# Side-chain changes in a minibinder against a Corynebacterium YlxR domain-containing protein

The target was a YlxR domain-containing protein from Corynebacterium.

Target sequence: MDSVLGHEHSDIRIRTCIAHRHRKPDVDLLRIVAEPHPAGLDHGYIATPDPQRRKPGRGAWLTPNLESLDLAEKRRAFHRAFKVSGQLDTGLVRDYLHLCEGSRGGPREPRRTEH

Starting binder sequence: PTLEEIYKKLKEVFDEEELTPEQRETFKAMLFHINEFLNYFKNEPEEREFIKEEFYEYFKELLEEYGEALSPEQRELLIMVIELIKEYQ

Here is the predicted structure of the unmutated complex.
């Protein structure tokens, strides 16, 4: 049984996907943040993809495919994950995930360890 | 009391009482998510136990995170929401 010494690279972070409630390495998930509407908080929030994980604020983590987005929306998970109320536009997340399915420039494919 | 009666009480407090900014934001969240729960519960009968568990946990987290900013009476209203969600029919 190896000790923990052999696995120093990295502080692999585990996050929960808001759609399925499964815990996964964060490299397998898309981080999404709620940002104020450009006209101000009185106009609600926009859910913004944060694939580089540099945006400030409370993040939600989603398995990056359209089925998971649909499930998260069906389960109304984004408002709860962000702890916000009011309008929340998830269209940018949907646009981003469409690009991933049709483009080489989308999120990197995972290590293919799961179905 | 029913969840709908508690919602009305929360709305009366929100509309009629002076609330601190943090209390006001907490009440906005309670009102919003009770409505989301009721609509989701009505519209997705196959997921009702999942819905109850998710909103139960949400309101418990709201109490844990913001409960110290609430007055004792306001905290009691949130506690009632938590209990009524758990048993909602």
């Amino acid at each position: 049984m190896d000790s923990v010494l052999g696995h120093e690279h990295s502080d692999i972070r585990i996050r929960t996907c808001i759609a399925h409630r499964h815990r996964k390495p964060d490299v397998d998930l898309l981080r999404i943040v709620a940002e104020p509407h450009p006209a101000g908080l009185d106009h609600g929030y926009i859910a913004t993809p944060d694939p580089q994980r540099r945006k400030p604020g409370r993040g939600a983590w989603l398995t990056p495919n359209l089925e998971s987005l649909d499930l998260a929306e069906k389960r109304r998970a984004f408002h709860r994950a962000f702890k916000v109320s009011g309008q929340l536009d998830t269209g940018l997340v949907r646009d981003y995930l469409h690009l991933c399915e049709g483009s080489r420039g989308g999120p990197r494919e995972p290590r293919r360890t799961e179905h | 009391p029913t969840l709908e009666e508690i919602y009305k009480k929360l709305k009366e407090v929100f509309d009629e009482e002076e609330l601190t900014p943090e209390q006001r934001e907490t009440f906005k969240a309670m009102l919003f998510h009770i409505n989301e729960f009721l609509n989701y519960f009505k519209n997705e009968p196959e997921e009702r136990e999942f819905i109850k568990e998710e909103f139960y946990e949400y309101f418990k987290e709201l109490l844990e995170e913001y409960g110290e900013a609430l007055s004792p009476e306001q905290r009691e209203l949130l506690i009632m929401v938590i209990e009524l969600i758990k048993e909602y029919q």

All structures and effects on binding described here came from computational prediction, not from experiments at the bench.

## Helix 2 and the target's H79 and R76

Step 1 made the binder change F32D, and predicted affinity fell. On helix 2, F32 had rested against target H79, S85 and G86; with aspartate, the binder could not be placed reliably. A small charged group was probably a poor substitute for a ring covering that patch.

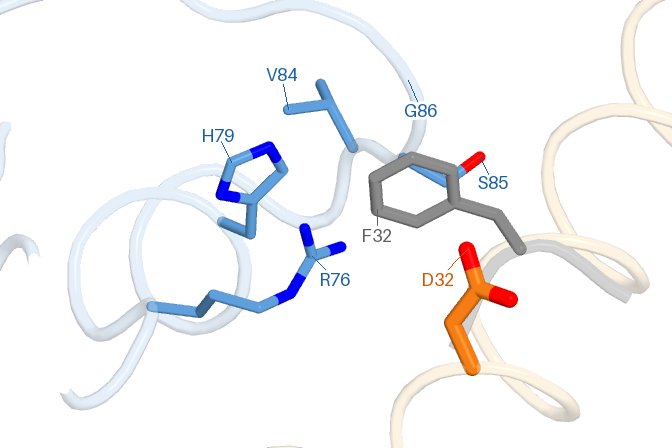
F32D beside target H79, S85 and G86, with the old side chain in gray, the new one in orange and target residues in blue. Each close-up shows one of several predicted models, with close polar atoms joined by dashes; the text counts only contacts that most of the models share.

With E36D+Y66R in step 2, the modelled interface improved. The shorter D36 kept the salt bridge to target R76 and also lay against that arginine, as binder F32 now did. On helix 3, Y66 had grazed target R58, whereas R66 found no lasting partner. The contacts pointed toward position 36, though this step could not separate the changes. Both entered the parent sequence, the best design so far and the basis for further changes.

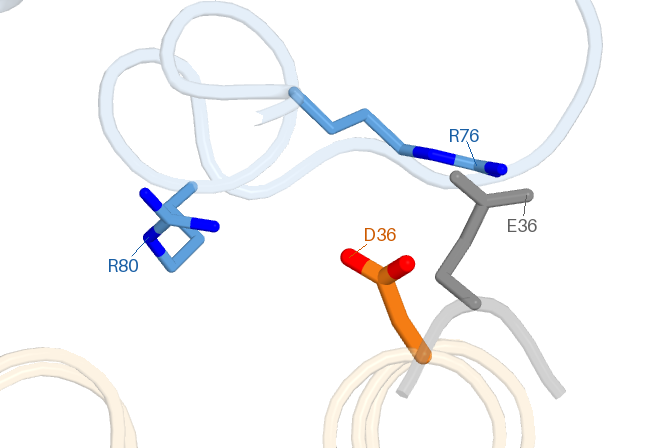
E36D with target R76 and R80.

## Helix 3 against the target's R21 and R80

Step 3, E54Q+Y58E, was expected to reduce affinity sharply and was not kept. E54 had formed salt bridges with target R21 and R80, while Y58 leaned on target R80 and K83. The variant had no dependable bound arrangement, plausibly because it lost both a charge and a ring around the same arginine.

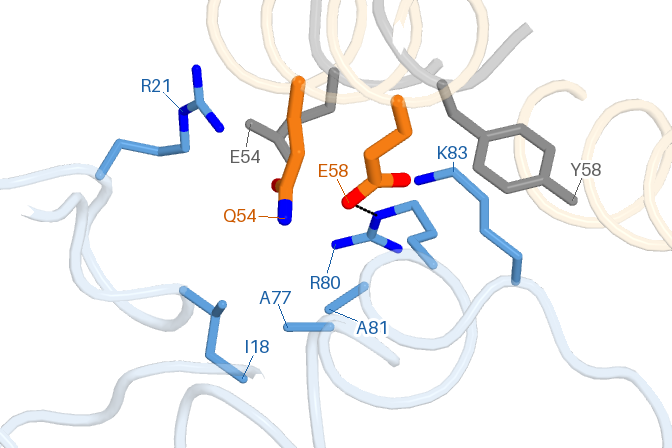
E54Q+Y58E among target R21, R80 and K83.

Predicted affinity fell steeply for F50Q+E54K in step 4. F50 had lain against target R21 and R75, and lysine at binder position 54 put a positive charge where an acid had paired with arginines. Either could explain why no convincing complex emerged, and the parent sequence stood.

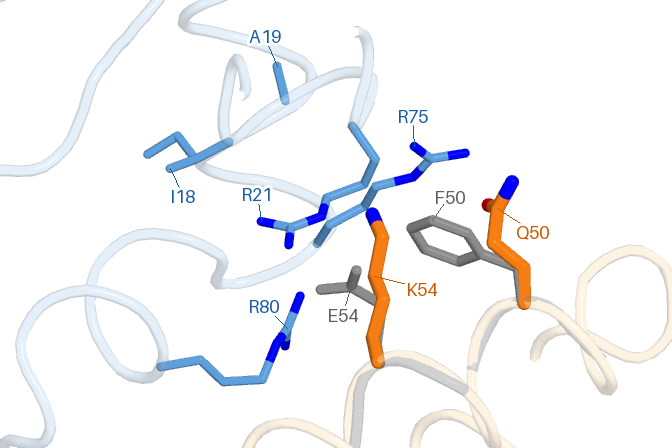
F50Q+E54K laid onto the parent's pose, near target R21, R75 and R80.

Step 5 introduced F55Y+Y58F, and predicted affinity rose. Y55 stayed against target R80 and added a hydrogen bond to it, while F58 still covered target R80 and K83 without a hydroxyl. Binder E54 also settled against R80, although F32 lost its contact with target R76 and Y40 a hydrogen bond to target R75. A better fit around R80 seemed the likely benefit, and both changes were carried forward.

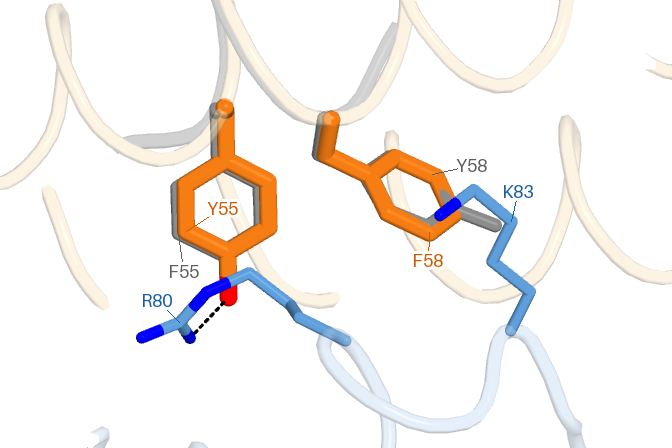
F55Y+Y58F with target R80 and K83.

In step 6, F50Y+F58W made the modelled interface deteriorate markedly. Y50 hydrogen-bonded to target R21 but gave up the phenylalanine's packing against target R21 and R75. W58 kept the old contacts and added a hydrogen bond to the backbone of target R80. The new bonds apparently could not offset the lost packing or the bulkier ring, and the pair was dropped.

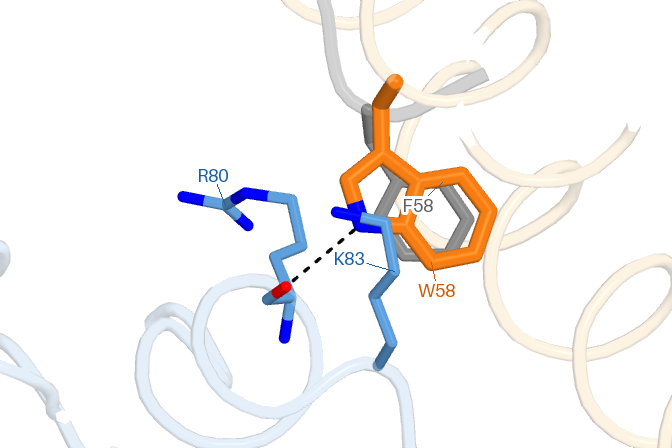
F58W next to target R80 and K83.

## The flanks at the target's R75 and K83

Step 7 combined D36E+E47Y, and predicted affinity fell. E36 held the same contacts with target R76 as D36, but tyrosine in the binder's loop lost E47's salt bridge to target R75 and made no stable replacement. Binder E54 also stopped packing against target R80. The missing charge pair was the most visible explanation, though the longer acid may have contributed. Neither change was retained.

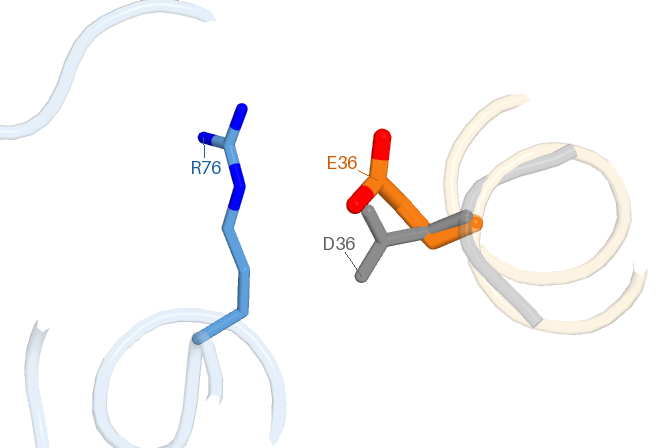
D36E beside target R76.

The modelled interface deteriorated badly with E54Y+E61W in step 8. The pair removed the acids that had bridged to target R21 and R80 and to target K83, respectively, and the binder's placement became uncertain. Aromatic rings can lie against basic side chains, but here they seemed unable to stand in for negative charge.

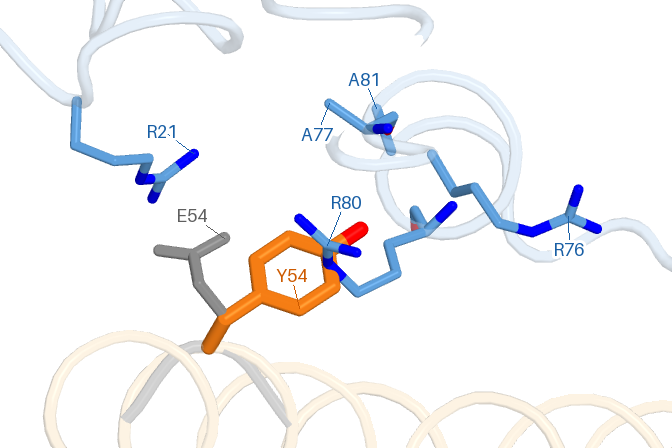
E54Y laid onto the parent's pose, with target R21, R76 and R80.

Y40N+E61K, in step 9, was expected to reduce affinity greatly. Y40 had rested on target R75, and E61 had paired with target K83. No reliable complex was predicted, perhaps because asparagine offered less surface on one flank while lysine faced a like charge on the other.

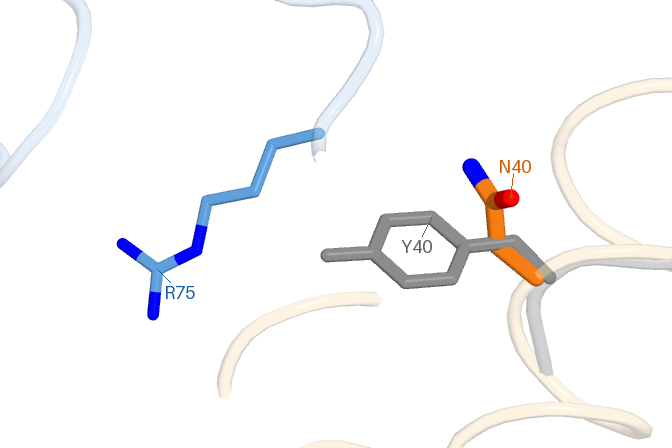
Y40N laid onto the parent's pose, next to target R75.

Step 10 brought H33G+E47Q and a large fall in predicted affinity. Glycine removed the side chain that had sat against target H79 and R80, and may also have loosened helix 2. Glutamine could not reproduce E47's salt bridge to target R75. The binding mode was left unresolved, as was each change's share of the loss.

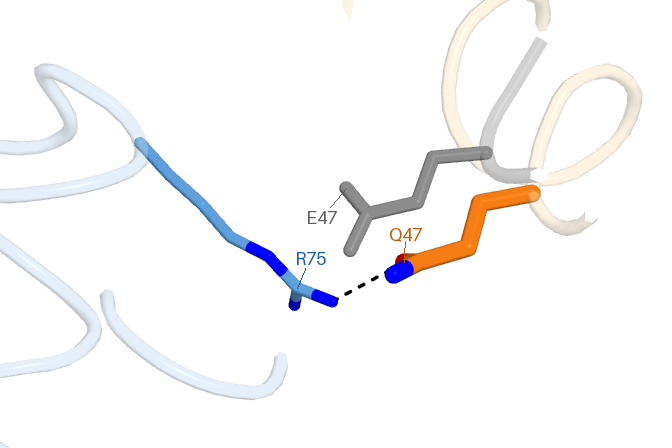
E47Q with target R75.

After E61A+E65D in step 11, the modelled interface deteriorated. A61 only brushed target K83, where glutamate had made a salt bridge. D65 still paired with that lysine but no longer packed against it or bridged to target R58, suggesting that reach mattered as well as charge. Binder E54 lost its packing against target R80 too.

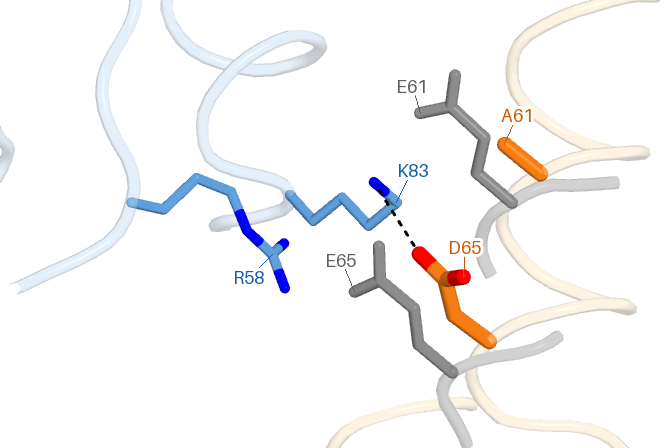
E61A+E65D near target R58 and K83.

Step 12 tested Y40E+F58Y, for which predicted affinity fell sharply. E40 merely skimmed target R75 and R76, forming no salt bridge to replace the tyrosine's packing on R75. Y58 touched target R80 and K83 as F58 had, so the contacts implicated position 40 without isolating it.

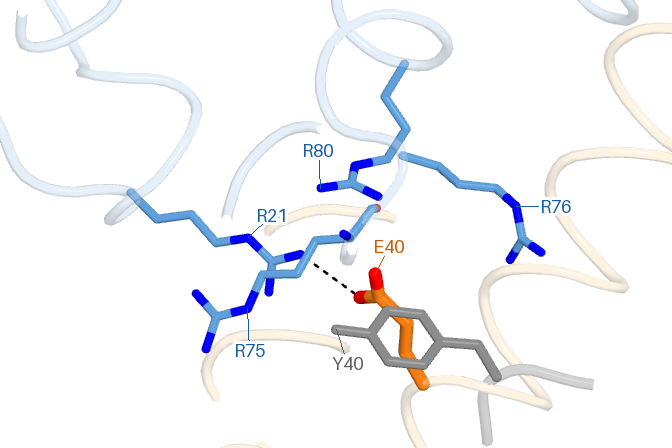
Y40E among target R21, R75, R76 and R80.

Pairing Y40E+E61W in step 13 caused a severe deterioration of the modelled interface. The ring against target R75 and the acid facing target K83 were both gone, and the binder had no trustworthy position. As in step 9, disturbing both flanks appeared too costly. The parent sequence remained that of step 5.

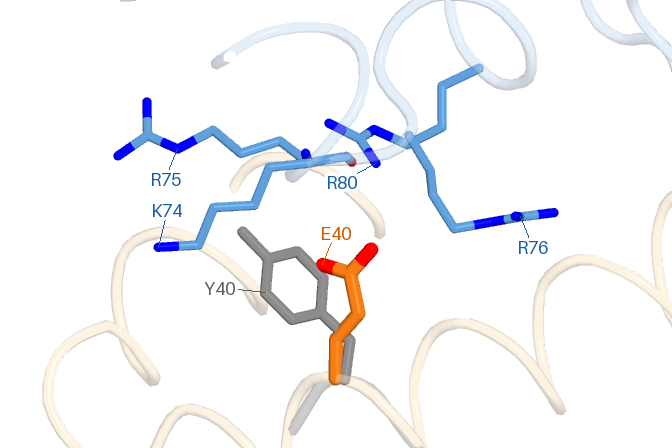
Y40E laid onto the parent's pose, near target K74, R75 and R76.

## Around the target's R58, S85 and R75

Step 14, the reversion R66Y, left predicted affinity about level and was not adopted. In this parent's model, R66 hydrogen-bonded to the backbone of target K83; Y66 bonded to target R58 instead, while binder E54 and E65 lost some packing. Such indifference suggested that E36D had supplied most of the gain in step 2.

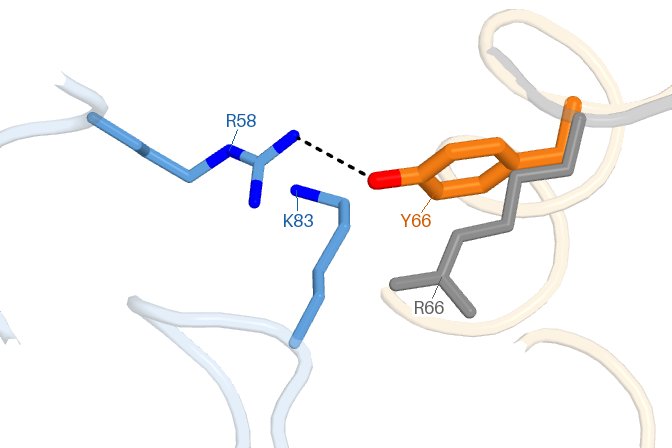
R66Y with target R58 and K83.

A29I, alone in step 15, was expected to enhance affinity greatly and joined the parent sequence. On helix 2, A29 had made no consistent target contact, and I29 only lightly touched target K83 and S85. Those contacts did not explain so large an effect. The bigger hydrophobic side chain may have filled space at the rim or steadied the binder's helices.

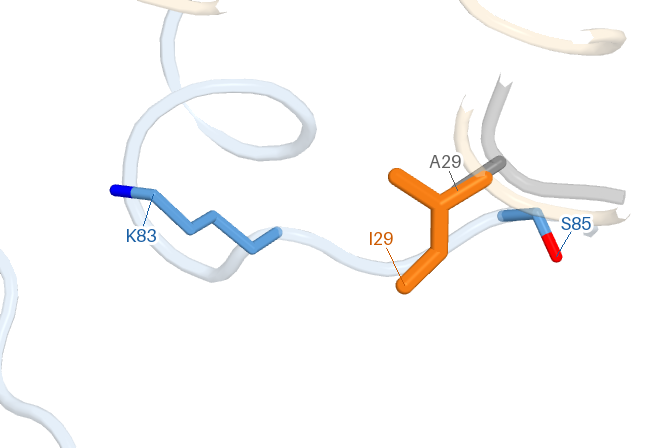
A29I beside target K83 and S85.

Predicted affinity fell a long way with K28T+Y40D in step 16, and the pair was discarded. T28 grazed target S85 just as lysine had, but D40 scarcely reached target R75. Binder F32 also lost contact with target G86, and a new salt bridge from binder E44 to target K74 did not compensate. Loss of the Y40 ring was again the likelier cause.

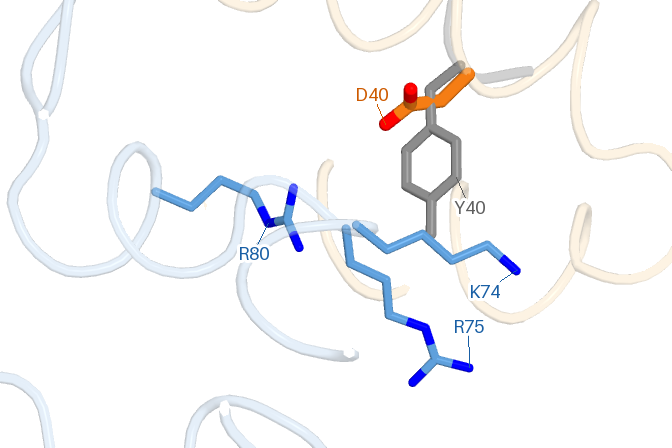
Y40D with target K74, R75 and R80.

Step 17 made R66Y in the parent carrying I29, and predicted affinity was essentially unchanged. Here R66 had no persistent partner, Y66 only brushed target R58, and binder E65 lost its packing against target K83. The position again looked peripheral, and arginine stayed.

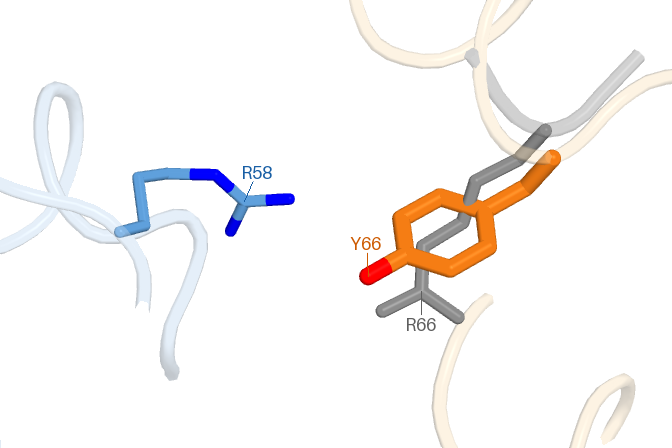
R66Y next to target R58.

## The whole interface

The best design came from step 15 and carried A29I+E36D+F55Y+Y58F+Y66R. Its complex was modelled with confidence, and its predicted affinity was far above that of the start.

Final binder sequence: PTLEEIYKKLKEVFDEEELTPEQRETFKIMLFHINDFLNYFKNEPEEREFIKEEYYEFFKELLEERGEALSPEQRELLIMVIELIKEYQ

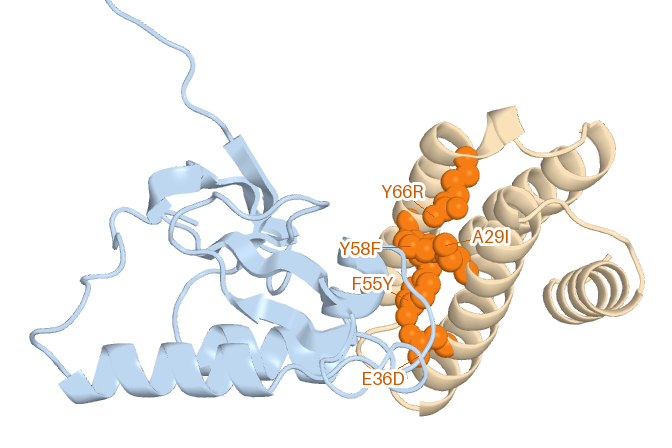
The final complex, with the target in pale blue, the binder in pale orange and side chains differing from the start as orange spheres.

The predictions favored a binder that met this basic surface with both acids and rings, the acids pairing with charged tips and the rings lying along the side chains. At the center, binder H33, E54, Y55 and F58 surrounded target R80, with E54 also bridging to target R21 and H33 hydrogen-bonding to the backbone of target V84. Binder F32 covered target H79, S85 and G86, F50 lay against target R21 and R75, and Y40 rested on R75 as well.

Around that core, the favored binder had a short acid at 36 for target R76, and glutamates at 47 for target R75, at 61 for target K83 and at 65 for target R58 and K83. Isoleucine at 29 gave the clearest single predicted gain, while 66 accepted arginine or tyrosine.

The predictions disfavored trading the rings at 32 or 40 for acids, despite the target's positive charge. They also ran against variants that removed or reversed the bridging acids, put glycine at 33, or replaced F50 or gave 58 an acid or tryptophan. Most of that evidence came from paired changes, so it supported the overall pattern more firmly than any single position.